Researcher: The target is a family 2 glycosyltransferase from Bacillota, possibly a single domain of it.

Target sequence: MITSIVVLTYNELDKTKQCIDSLYKHTKRDDYELIIVDNGSSDGTKAYIQSLSDVIFIDNEKNQGFAKGCNQGLNVATGADVLFLNNDTVLTPNWLEPLRKALHETDQVAW

Starting nanobody, numbered sequentially along the chain: QVQLQESGGGLVQAGGSLRLSCAASGNFRRILQMGWYRQAPGKERELVASILGISDTNYADSVKGRFTISRDNAKNTVYLQMNSLKPEDTAVYYCAANDDPRRYTPKLPEDRVSYWGQGTQVTVSS

The two are predicted to dock like this:
């Protein structure tokens, strides 16, 4: 089972690096696919994302808004679940498994 | 290596309809961005329509409202439904695909196309 993790970016390179580093450190790579939607950054964020291995990168020329960026990520997601992750989030060990467990339990109830 | 096979071209009267198909085959993980280009004699090749993922579509102004791009994600097949055809739509239509996950730009610019089909002729008679 794969979770699609969607990160929207618009500048704030240092926050994004910290977020992605924590994601790589605390999440089993086989549990997720990483989708990064850049909304027109000009601060080196695009070059950083381009340097990452095994990511899906949607490279917008200009800021198209939060809602459209989220929909772009959803349109390419293949995971059983989709999780939107803010680029200013610093993840902790074992953060994903409790969320996947809770979603599974509620998925059978909340249609 | 990816192969793109177009089908559905042909001769049609003005006002008529055609549906083009393009199936991707070969050694690939998943093609998330596909589209259609066309080239009329003596003209430069131009983007007609593109789709990223399931439903993120773009169209040339000359075909908006008349053409619809869609895809079957399970089969890596893209379709172009062409309605209200005009003689100006006469061209060779090329399937295009971008399979580089780190280079998705929404309108599928020509420099992002990884693979081209051989083309299928569409001829619209007056």
């Amino acid at each position: 089972m794969i979770t699609s993790i969607v990160v929207l970016t618009y500048n704030e390179l240092d926050k994004t690096k910290q977020c992605i580093d924590s994601l790589y450190k605390h999440t089993k790579r086989d549990d997720y696919e990483l989708i990064i939607v850049d909304n027109g950054s000009s601060d080196g964020t695009k070059a950083y994302i381009q340097s990452l291995s095994d990511v899906i990168f949607i490279d917008n020329e200009k800021n198209q808004g939060f809602a459209k960026g989220c929909n772009q990520g959803l349109n390419v997601a293949t995971g059983a679940d989709v999780l939107f992750l803010n680029n200013d989030t610093v993840l902790t060990p074992n953060w994903l498994e409790p969320l996947r467990k809770a979603l599974h339990e509620t998925d059978q109830v909340a249609w | 290596q990816v192969q793109l096979q177009e089908s559905g071209g042909g001769l049609v009267q003005a006002g008529g309809s055609l549906r083009l198909s393009c199936a991707a085959s070969g050694n690939f993980r998943r093609i998330l961005q596909m589209g259609w280009y066309r080239q009329a004699p003596g003209k430069e090749r131009e983007l007609v329509a593109s789709i990223l993922g399931i439903s993120d579509t773009n169209y040339a102004d000359s075909v908006k409202g008349r053409f619809t791009i869609s895809r079957d994600n399970a089969k890596n097949t893209v379709y172009l439904q062409m309605n209200s055809l005009k003689p100006e739509d006469t061209a060779v239509y090329y399937c295009a695909a971008n399979d580089d996950p780190r280079r998705y730009t929404p309108k599928l610019p020509e420099d992002r196309v990884s693979y081209w089909g051989q083309g299928t002729q569409v001829t619209v008679s007056s």

Modeller: All structures and binding effects discussed here are computed, with none measured.

Researcher: The first variant is Leu32Met/Ile54Leu/Arg102Trp, in the nanobody's CDR1, CDR2 and CDR3 respectively. What do the old residues touch?

Modeller: That is unknown, because the starting nanobody has no reliable placement on the target. Predicted binding stays about the same, so this start remains the parent sequence. The variant does settle on a site: Met32 rests on the target's Val76, Leu54 grazes Asn75, and Trp102 lies against Asp54, Val55 and Ile56 while making a backbone hydrogen bond with Phe57. These contacts don't explain the lack of gain.

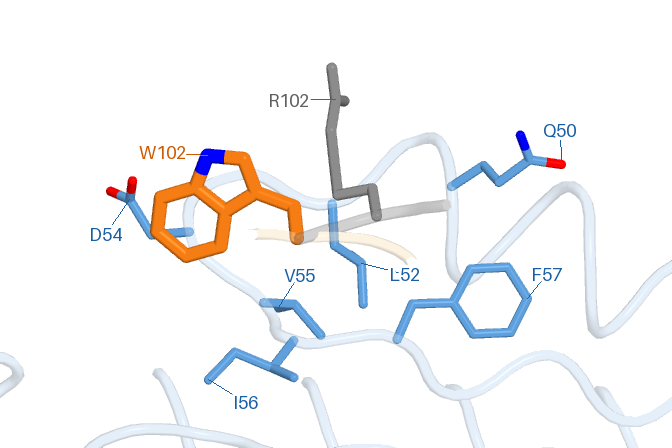
Arg102Trp near the target's Asp54, Val55, Ile56 and Phe57, with the old side chain gray, the new one orange and target residues blue. Each close-up shows one of several predicted models, with close polar atoms joined by dashes; the description keeps to bonds found in a majority of the models.

Researcher: What about Arg30Lys in CDR1 with Arg103Met/Tyr104Phe in CDR3, where the old contacts are equally unknown?

Modeller: The combination is predicted to weaken binding and is dropped. It has no dependable position on the target. It removes a positive charge and a hydroxyl from CDR3, but I can't tell whether either loss matters.

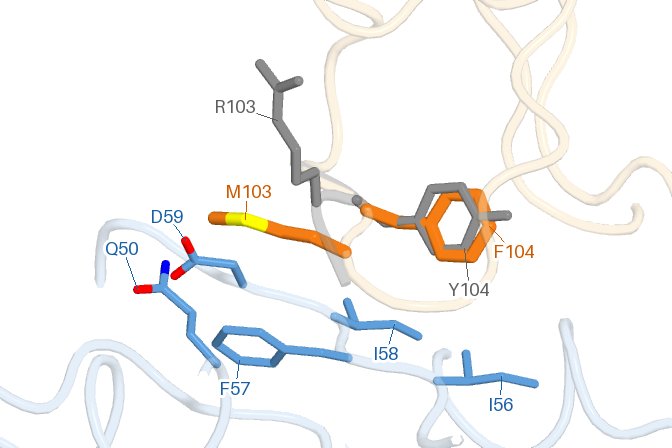
Arg103Met/Tyr104Phe with the target's Ile56, Phe57, Ile58 and Asp59.

Researcher: And Leu52Asn/Gly53Leu, at neighboring CDR2 positions with no established partners?

Modeller: The calculation disfavors the pair, and its placement is uncertain. One swap makes a hydrophobic position polar, while the other restricts a flexible backbone. Either could be costly.

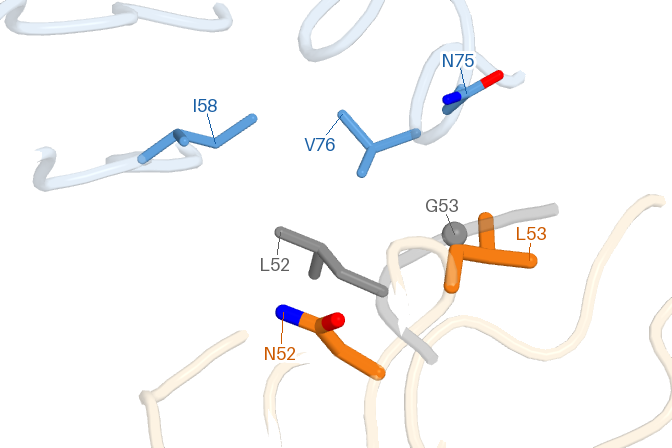
Leu52Asn/Gly53Leu with the target's Ile58, Asn75 and Val76.

Researcher: How does Gly53Phe/Ile54Ala/Tyr104Phe fare? It shifts bulk within CDR2 and takes a hydroxyl off CDR3.

Modeller: It is predicted to bind worse than the parent sequence. Neither has trustworthy contacts, so crowding from a ring at position 53 is only a guess.

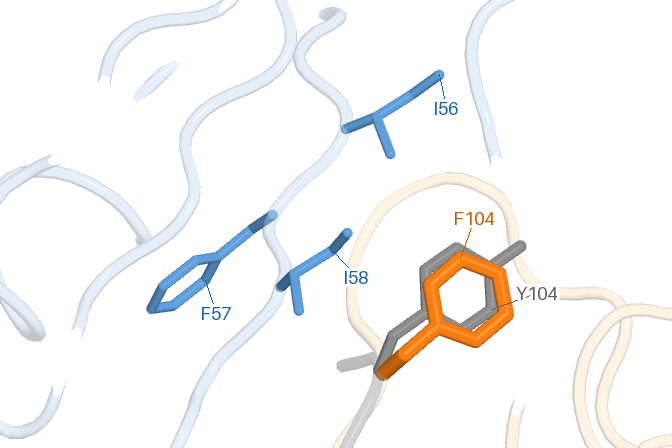
Tyr104Phe with the target's Ile56, Phe57 and Ile58.

Researcher: Suppose only CDR3 changes, with Arg102Leu/Tyr104Trp/Pro106Thr.

Modeller: Again the old residues have no known partners. Predicted binding weakens, and the nanobody still finds no definite site. Losing proline may loosen the loop, though the lost charge or larger ring could matter as much.

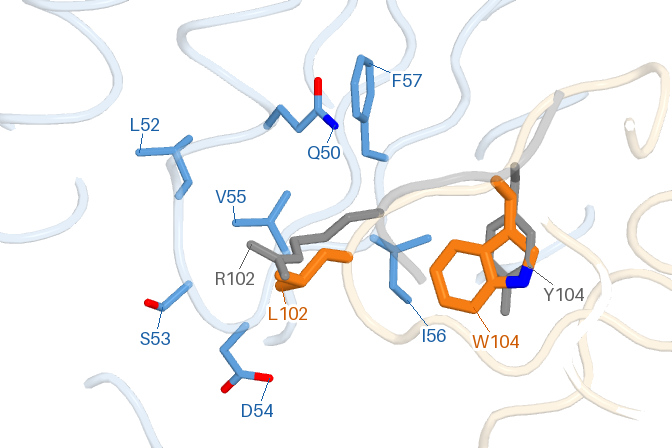
Arg102Leu/Tyr104Trp with the target's Gln50, Val55, Ile56 and Phe57.

Researcher: Arg29Trp/Leu52Tyr/Tyr104Phe puts a new aromatic side chain in each CDR, all at positions of unknown contact. What happens?

Modeller: This variant is disfavored by the calculation. Aromatic rings can bury plenty of surface when they meet a matching shape, but no convincing fit emerges here.

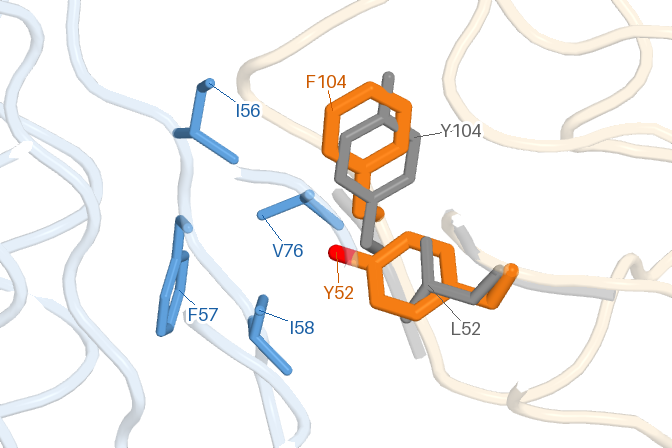
Leu52Tyr/Tyr104Phe with the target's Ile56, Phe57, Ile58 and Val76.

Researcher: What of Gly53Trp in CDR2 together with Pro106Tyr in CDR3?

Modeller: Neither old residue can be assigned a partner. The pair is predicted to weaken binding, with the arrangement still unresolved. Glycine and proline both shape a backbone, so replacing them may disturb the loops.

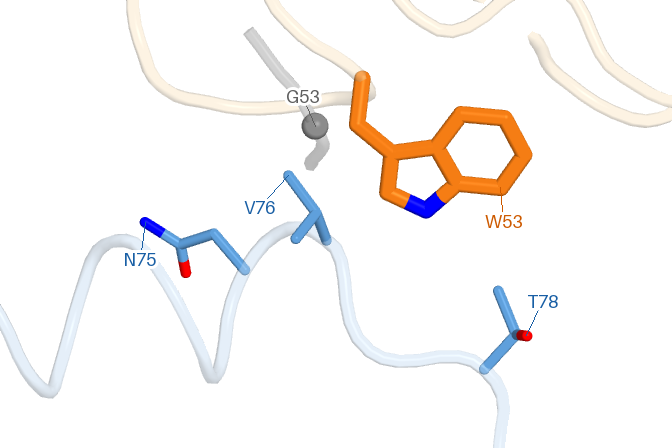
Gly53Trp with the target's Asn75, Val76 and Thr78.

Researcher: Take Leu32Tyr in CDR1 with Gly53Val/Ser55Pro in CDR2, again without known starting contacts.

Modeller: That is predicted to bind worse, and no contacts can be trusted. Valine and proline both narrow the conformations open to CDR2, which may be the trouble, but the tyrosine's effect can't be separated out.

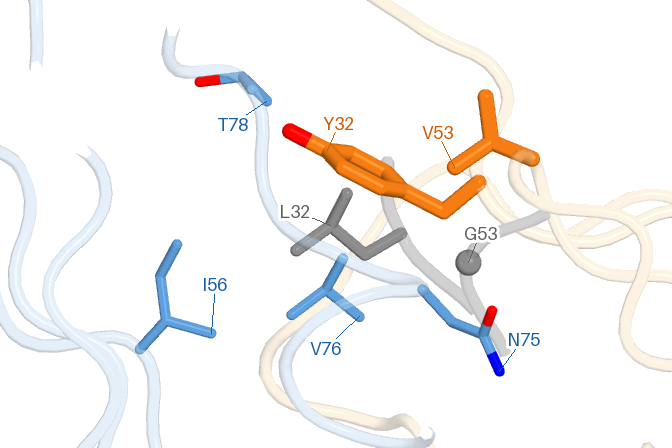
Leu32Tyr/Gly53Val with the target's Ile56, Asn75, Val76 and Thr78.

Researcher: What does Arg102Ile do alone, trading a long, charged CDR3 side chain for a branched, hydrophobic one?

Modeller: Predicted binding is essentially unchanged, so the swap isn't kept. Neither residue has a clear partner. The arginine seems dispensable in this background, though a hydrophobic replacement offers no evident advantage.

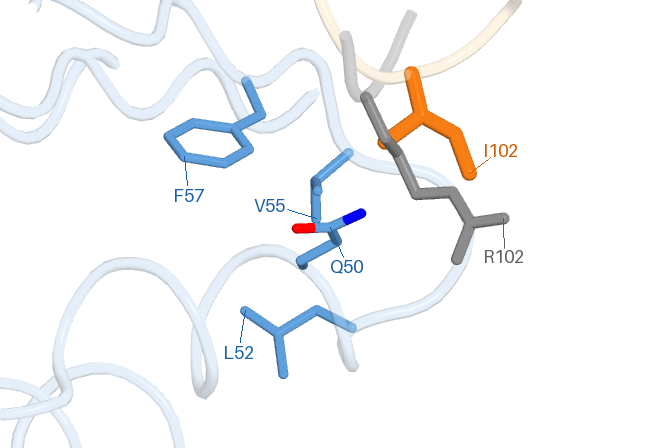
Arg102Ile with the target's Gln50, Leu52, Val55 and Phe57.

Researcher: And Leu52Gln by itself, at a CDR2 position whose contacts remain undefined?

Modeller: The calculation disfavors it. The variant can't be placed with confidence, but a single swap does point to the position. Together with the earlier asparagine variant, it suggests that an amide is a poor substitute for leucine.

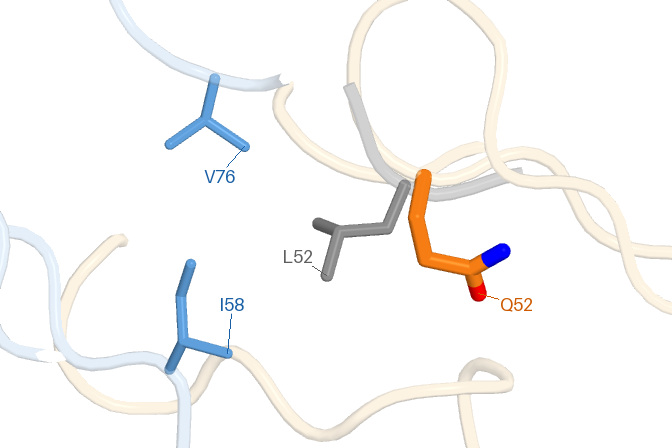
Leu52Gln with the target's Ile58 and Val76.

Researcher: Ile54Gly/Asp100Asn removes a CDR2 side chain and a CDR3 negative charge, neither with a known partner. What is the result?

Modeller: The pair is about neutral in the calculation, and the parent sequence stands. The binding site stays uncertain. Unless the swaps offset each other, the isoleucine and the charge probably contribute little at this stage.

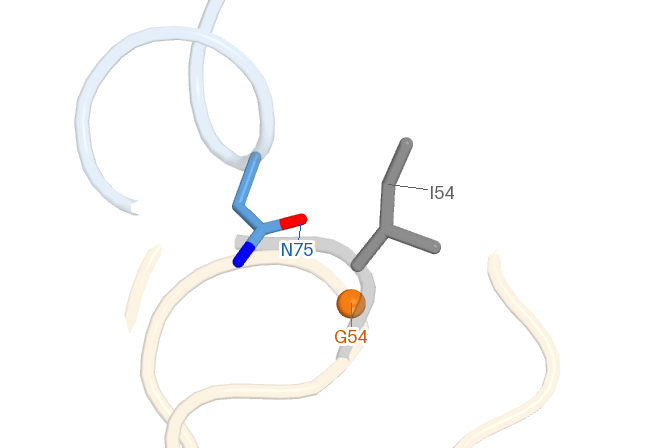
Ile54Gly with the target's Asn75.

Researcher: What if that CDR2 leucine of unknown contacts becomes smaller but stays hydrophobic, as Leu52Val?

Modeller: This is predicted to weaken binding, again without a reliable placement. Hydrophobic character alone seems insufficient at position 52, and valine may simply be too short.

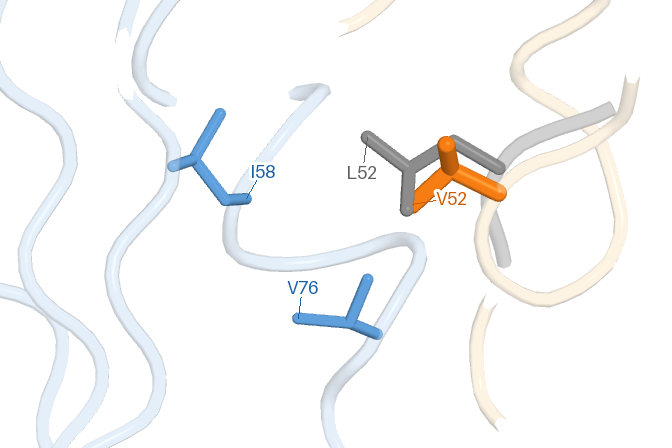
Leu52Val with the target's Ile58 and Val76.

Researcher: Consider Ile54Arg/Tyr104Phe, at CDR2 and CDR3 positions that have no defined contacts in the parent sequence.

Modeller: The modelled interface improves, and this becomes the parent sequence. Arg54 hydrogen bonds to the backbone of the target's Leu74 and Ala77, and its own backbone bonds with that of Asn75. Phe104 lies against the target's Ile56 and makes backbone hydrogen bonds with Phe57 and Asp59.

Arginine suits a helix end like this one, where exposed carbonyls can accept its hydrogen bonds. CDR3 meanwhile pairs with a target strand, so the two loops plausibly anchor the nanobody together. Tyr104Phe also appears in disfavored variants, which hints that the arginine matters, but neither swap is isolated.

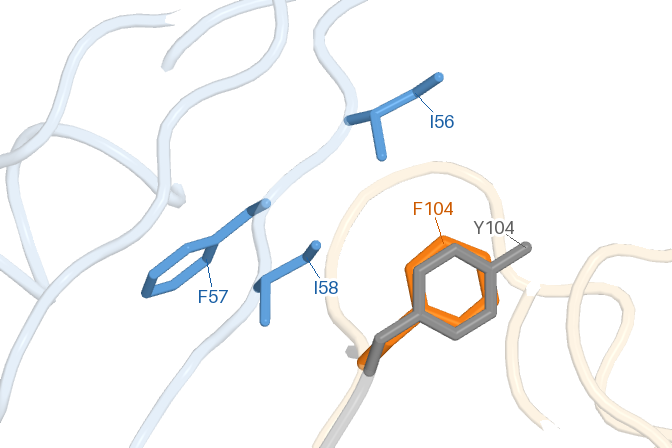
Tyr104Phe with the target's Ile56, Phe57 and Ile58.

Researcher: On that background, what about Gly53Gln? The glycine only brushes the target's Asn75 and Val76.

Modeller: The variant is predicted to bind worse and loses its defined placement. Glycine may allow the turn or close approach that positions neighboring Arg54. That would fit the disfavored combinations carrying leucine, phenylalanine, tryptophan or valine here, so Gly53 stays.

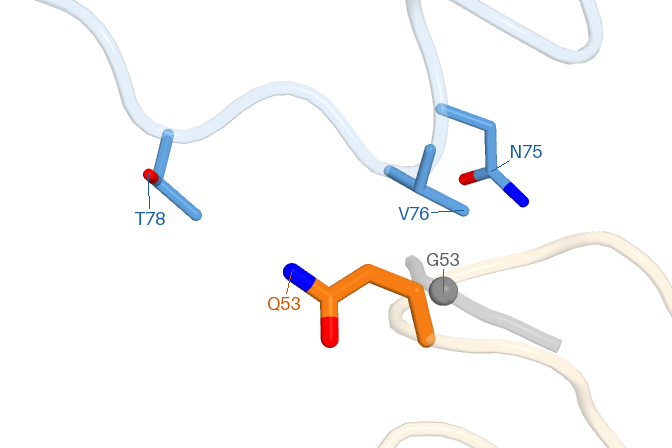
Gly53Gln with the target's Asn75, Val76 and Thr78.

Researcher: Now Ser55Gly/Arg102Lys/Phe104Leu. What do those residues touch beforehand?

Modeller: Ser55 hydrogen bonds to the target's Asn75 through both backbone and side chain. Arg102 grazes Gln50, Val55 and Phe57, while Phe104 rests on Ile56 and pairs with the backbone of Phe57 and Asp59. The three swaps together are predicted to strengthen binding, and all enter the parent sequence.

Lys102 lies along the target's Gln50 and Val55 and hydrogen bonds to the backbone of the target's Gln50 and Leu52. Leu104 moves onto Ile58, keeping the backbone bond with Asp59, and the nanobody's Pro101 takes over the contacts with Ile56 and Phe57. In exchange, Gly55 only skims Asn75, and the nanobody's Arg103 loses its packing on Phe57 and Asp59 and its salt bridge to the latter. A better seating of CDR3 along the strand probably outweighs those losses, though no single swap can take the credit.

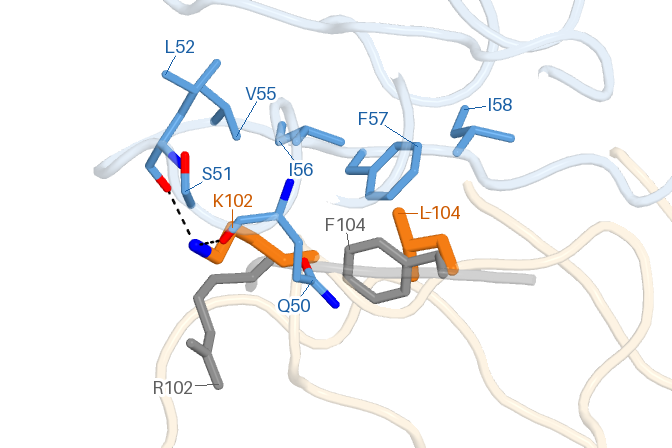
Arg102Lys/Phe104Leu with the target's Gln50, Leu52, Val55, Ile56, Phe57 and Ile58.

Researcher: What happens with the reversal Leu104Phe alone? The leucine sits against the target's Ile58, with its backbone bonded to Asp59.

Modeller: The modelled interface deteriorates sharply, and the nanobody no longer has a credible placement. This isolates leucine as important in the present background. Phenylalanine was accommodated alongside Ser55 and Arg102, so the ring probably conflicts with the way the loop now sits.

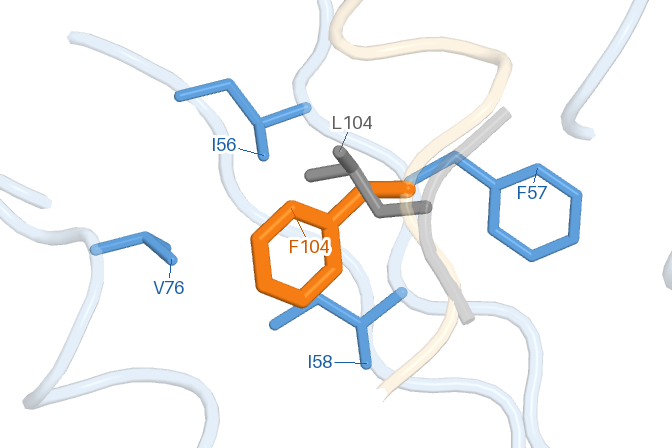
Leu104Phe with the target's Ile56, Phe57, Ile58 and Val76.

Researcher: Arg54Ile/Leu104Tyr restores two starting residues. Arg54 currently bonds to the backbone of the target's Asn75 and Ala77, and Leu104 contacts Ile58 and Asp59. How does it compare?

Modeller: It is predicted to bind far worse, so both swaps are discarded. Ile54 leans on Asn75 without the arginine's hydrogen bonds. Tyr104 pairs with the backbone of Phe57 and Asp59, but packs against Ile56 instead of Ile58.

The nanobody's Leu32 loses the target's Ile56, and its Arg30 loses a salt bridge to Glu33 and a hydrogen bond to Thr78. Its Asp56 does gain a hydrogen bond to the target's Gln72. The ring may displace Leu32 while the isoleucine loosens the hold on the helix end, but their shares are unclear.

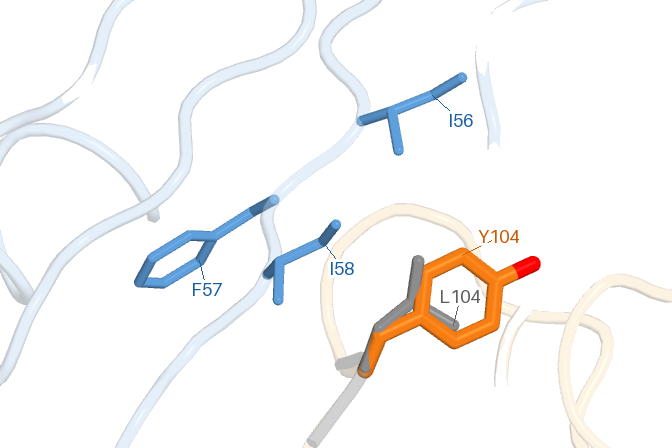
Leu104Tyr with the target's Ile56, Phe57 and Ile58.

Researcher: What about Leu52Ile in CDR2, where the leucine packs against the target's Val76?

Modeller: The calculation favors it, and it joins the parent sequence. Ile52 itself has only light contact with the target's Asn75 and Val76. However, the nanobody's Leu32 now packs against Val76 and its Asp56 hydrogen bonds to Gln72, while Arg30 gives up its bond to Thr78.

The benefit may be indirect, with a side chain of the same size but different shape letting its neighbors settle. Branching near the backbone is unlikely to be the whole reason, since valine shares that feature and is disfavored in the starting background.

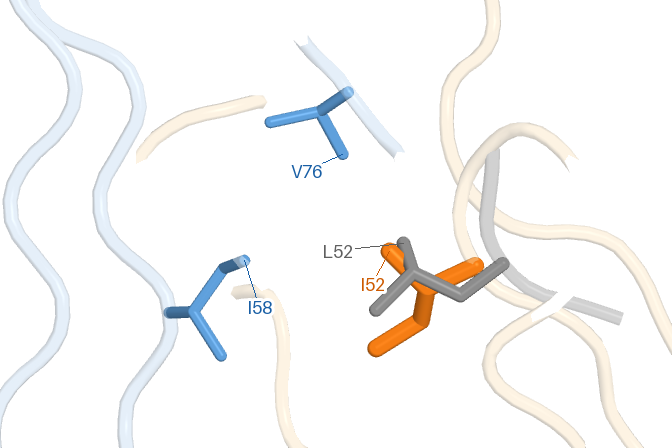
Leu52Ile with the target's Ile58 and Val76.

Researcher: And Gly55Thr/Leu104Tyr? The glycine is just within reach of the target's Asn75, while the leucine rests on Ile58 and pairs with the backbone of Phe57 and Asp59.

Modeller: The pair is predicted to weaken binding greatly and isn't kept. Thr55 hydrogen bonds to Asn75, as do the backbones of the nanobody's Ile52 and Arg54. Yet Arg54 loses its bonds to the backbone of Asn75 and Ala77, and Leu32 leaves Val76. Tyr104 keeps the strand pairing but shifts to Ile56.

The new hydrogen bonds apparently don't make up for what is displaced. Every return to a ring at position 104 is strongly disfavored, although threonine may contribute here too.

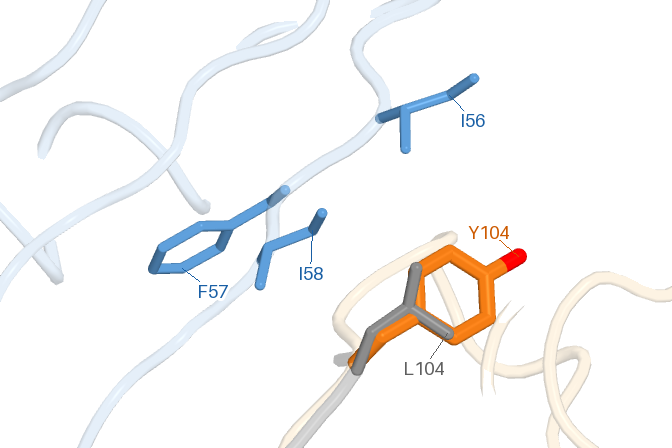
Leu104Tyr beside the target's strand residues Ile56, Phe57 and Ile58.

Researcher: Which design comes out best overall?

Modeller: The one carrying Leu52Ile/Ile54Arg/Ser55Gly/Arg102Lys/Tyr104Leu. It is predicted to bind far better than the start, and its modelled interface is confident.

Its sequence: QVQLQESGGGLVQAGGSLRLSCAASGNFRRILQMGWYRQAPGKERELVASIIGRGDTNYADSVKGRFTISRDNAKNTVYLQMNSLKPEDTAVYYCAANDDPKRLTPKLPEDRVSYWGQGTQVTVSS

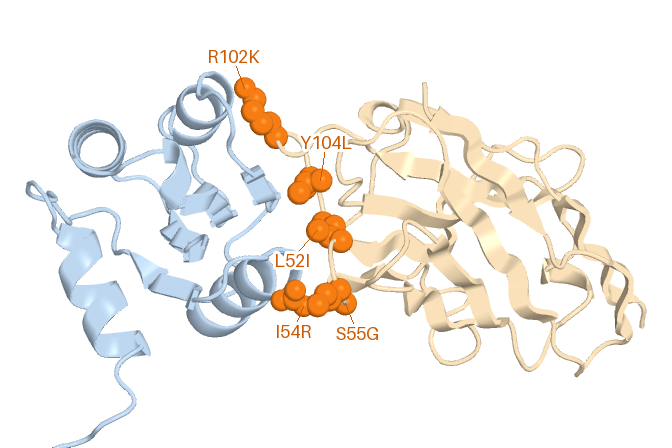
The whole final complex, with the target pale blue, the binder pale orange and side chains that differ from the start as orange spheres.

Researcher: What does this target want from a binder?

Modeller: The predictions favor gripping the strand from Ile56 to Asp59 together with the helix end around Asn75. Along the strand, the nanobody's Pro101 and Leu104 provide backbone pairing and compact hydrophobic side chains against the target's Ile56 and Ile58. Lys102 adds a long hydrogen bond donor that reaches the backbone of the target's Gln50 and Leu52.

At the helix end, the predictions favor Arg54 as a donor to the backbone of Leu74 and Ala77, with the nanobody's Asp56 bonding to Gln72. In CDR1, Arg30 bonds to the backbone of Val76 and rests on Thr78, while hydrophobic Leu32 spans the target's Ile56 and Val76, linking the two patches.

For support in CDR2, the calculation favors isoleucine at 52 and glycine at 53, with glycine at 55 supported only in combination. It argues against a polar or shorter residue at 52, a side chain at 53, and an aromatic ring at 104 once Gly55 and Lys102 are in place. Extra hydrogen bonds to Asn75 seem a poor trade if they cost Arg54 its hold on the target's backbone.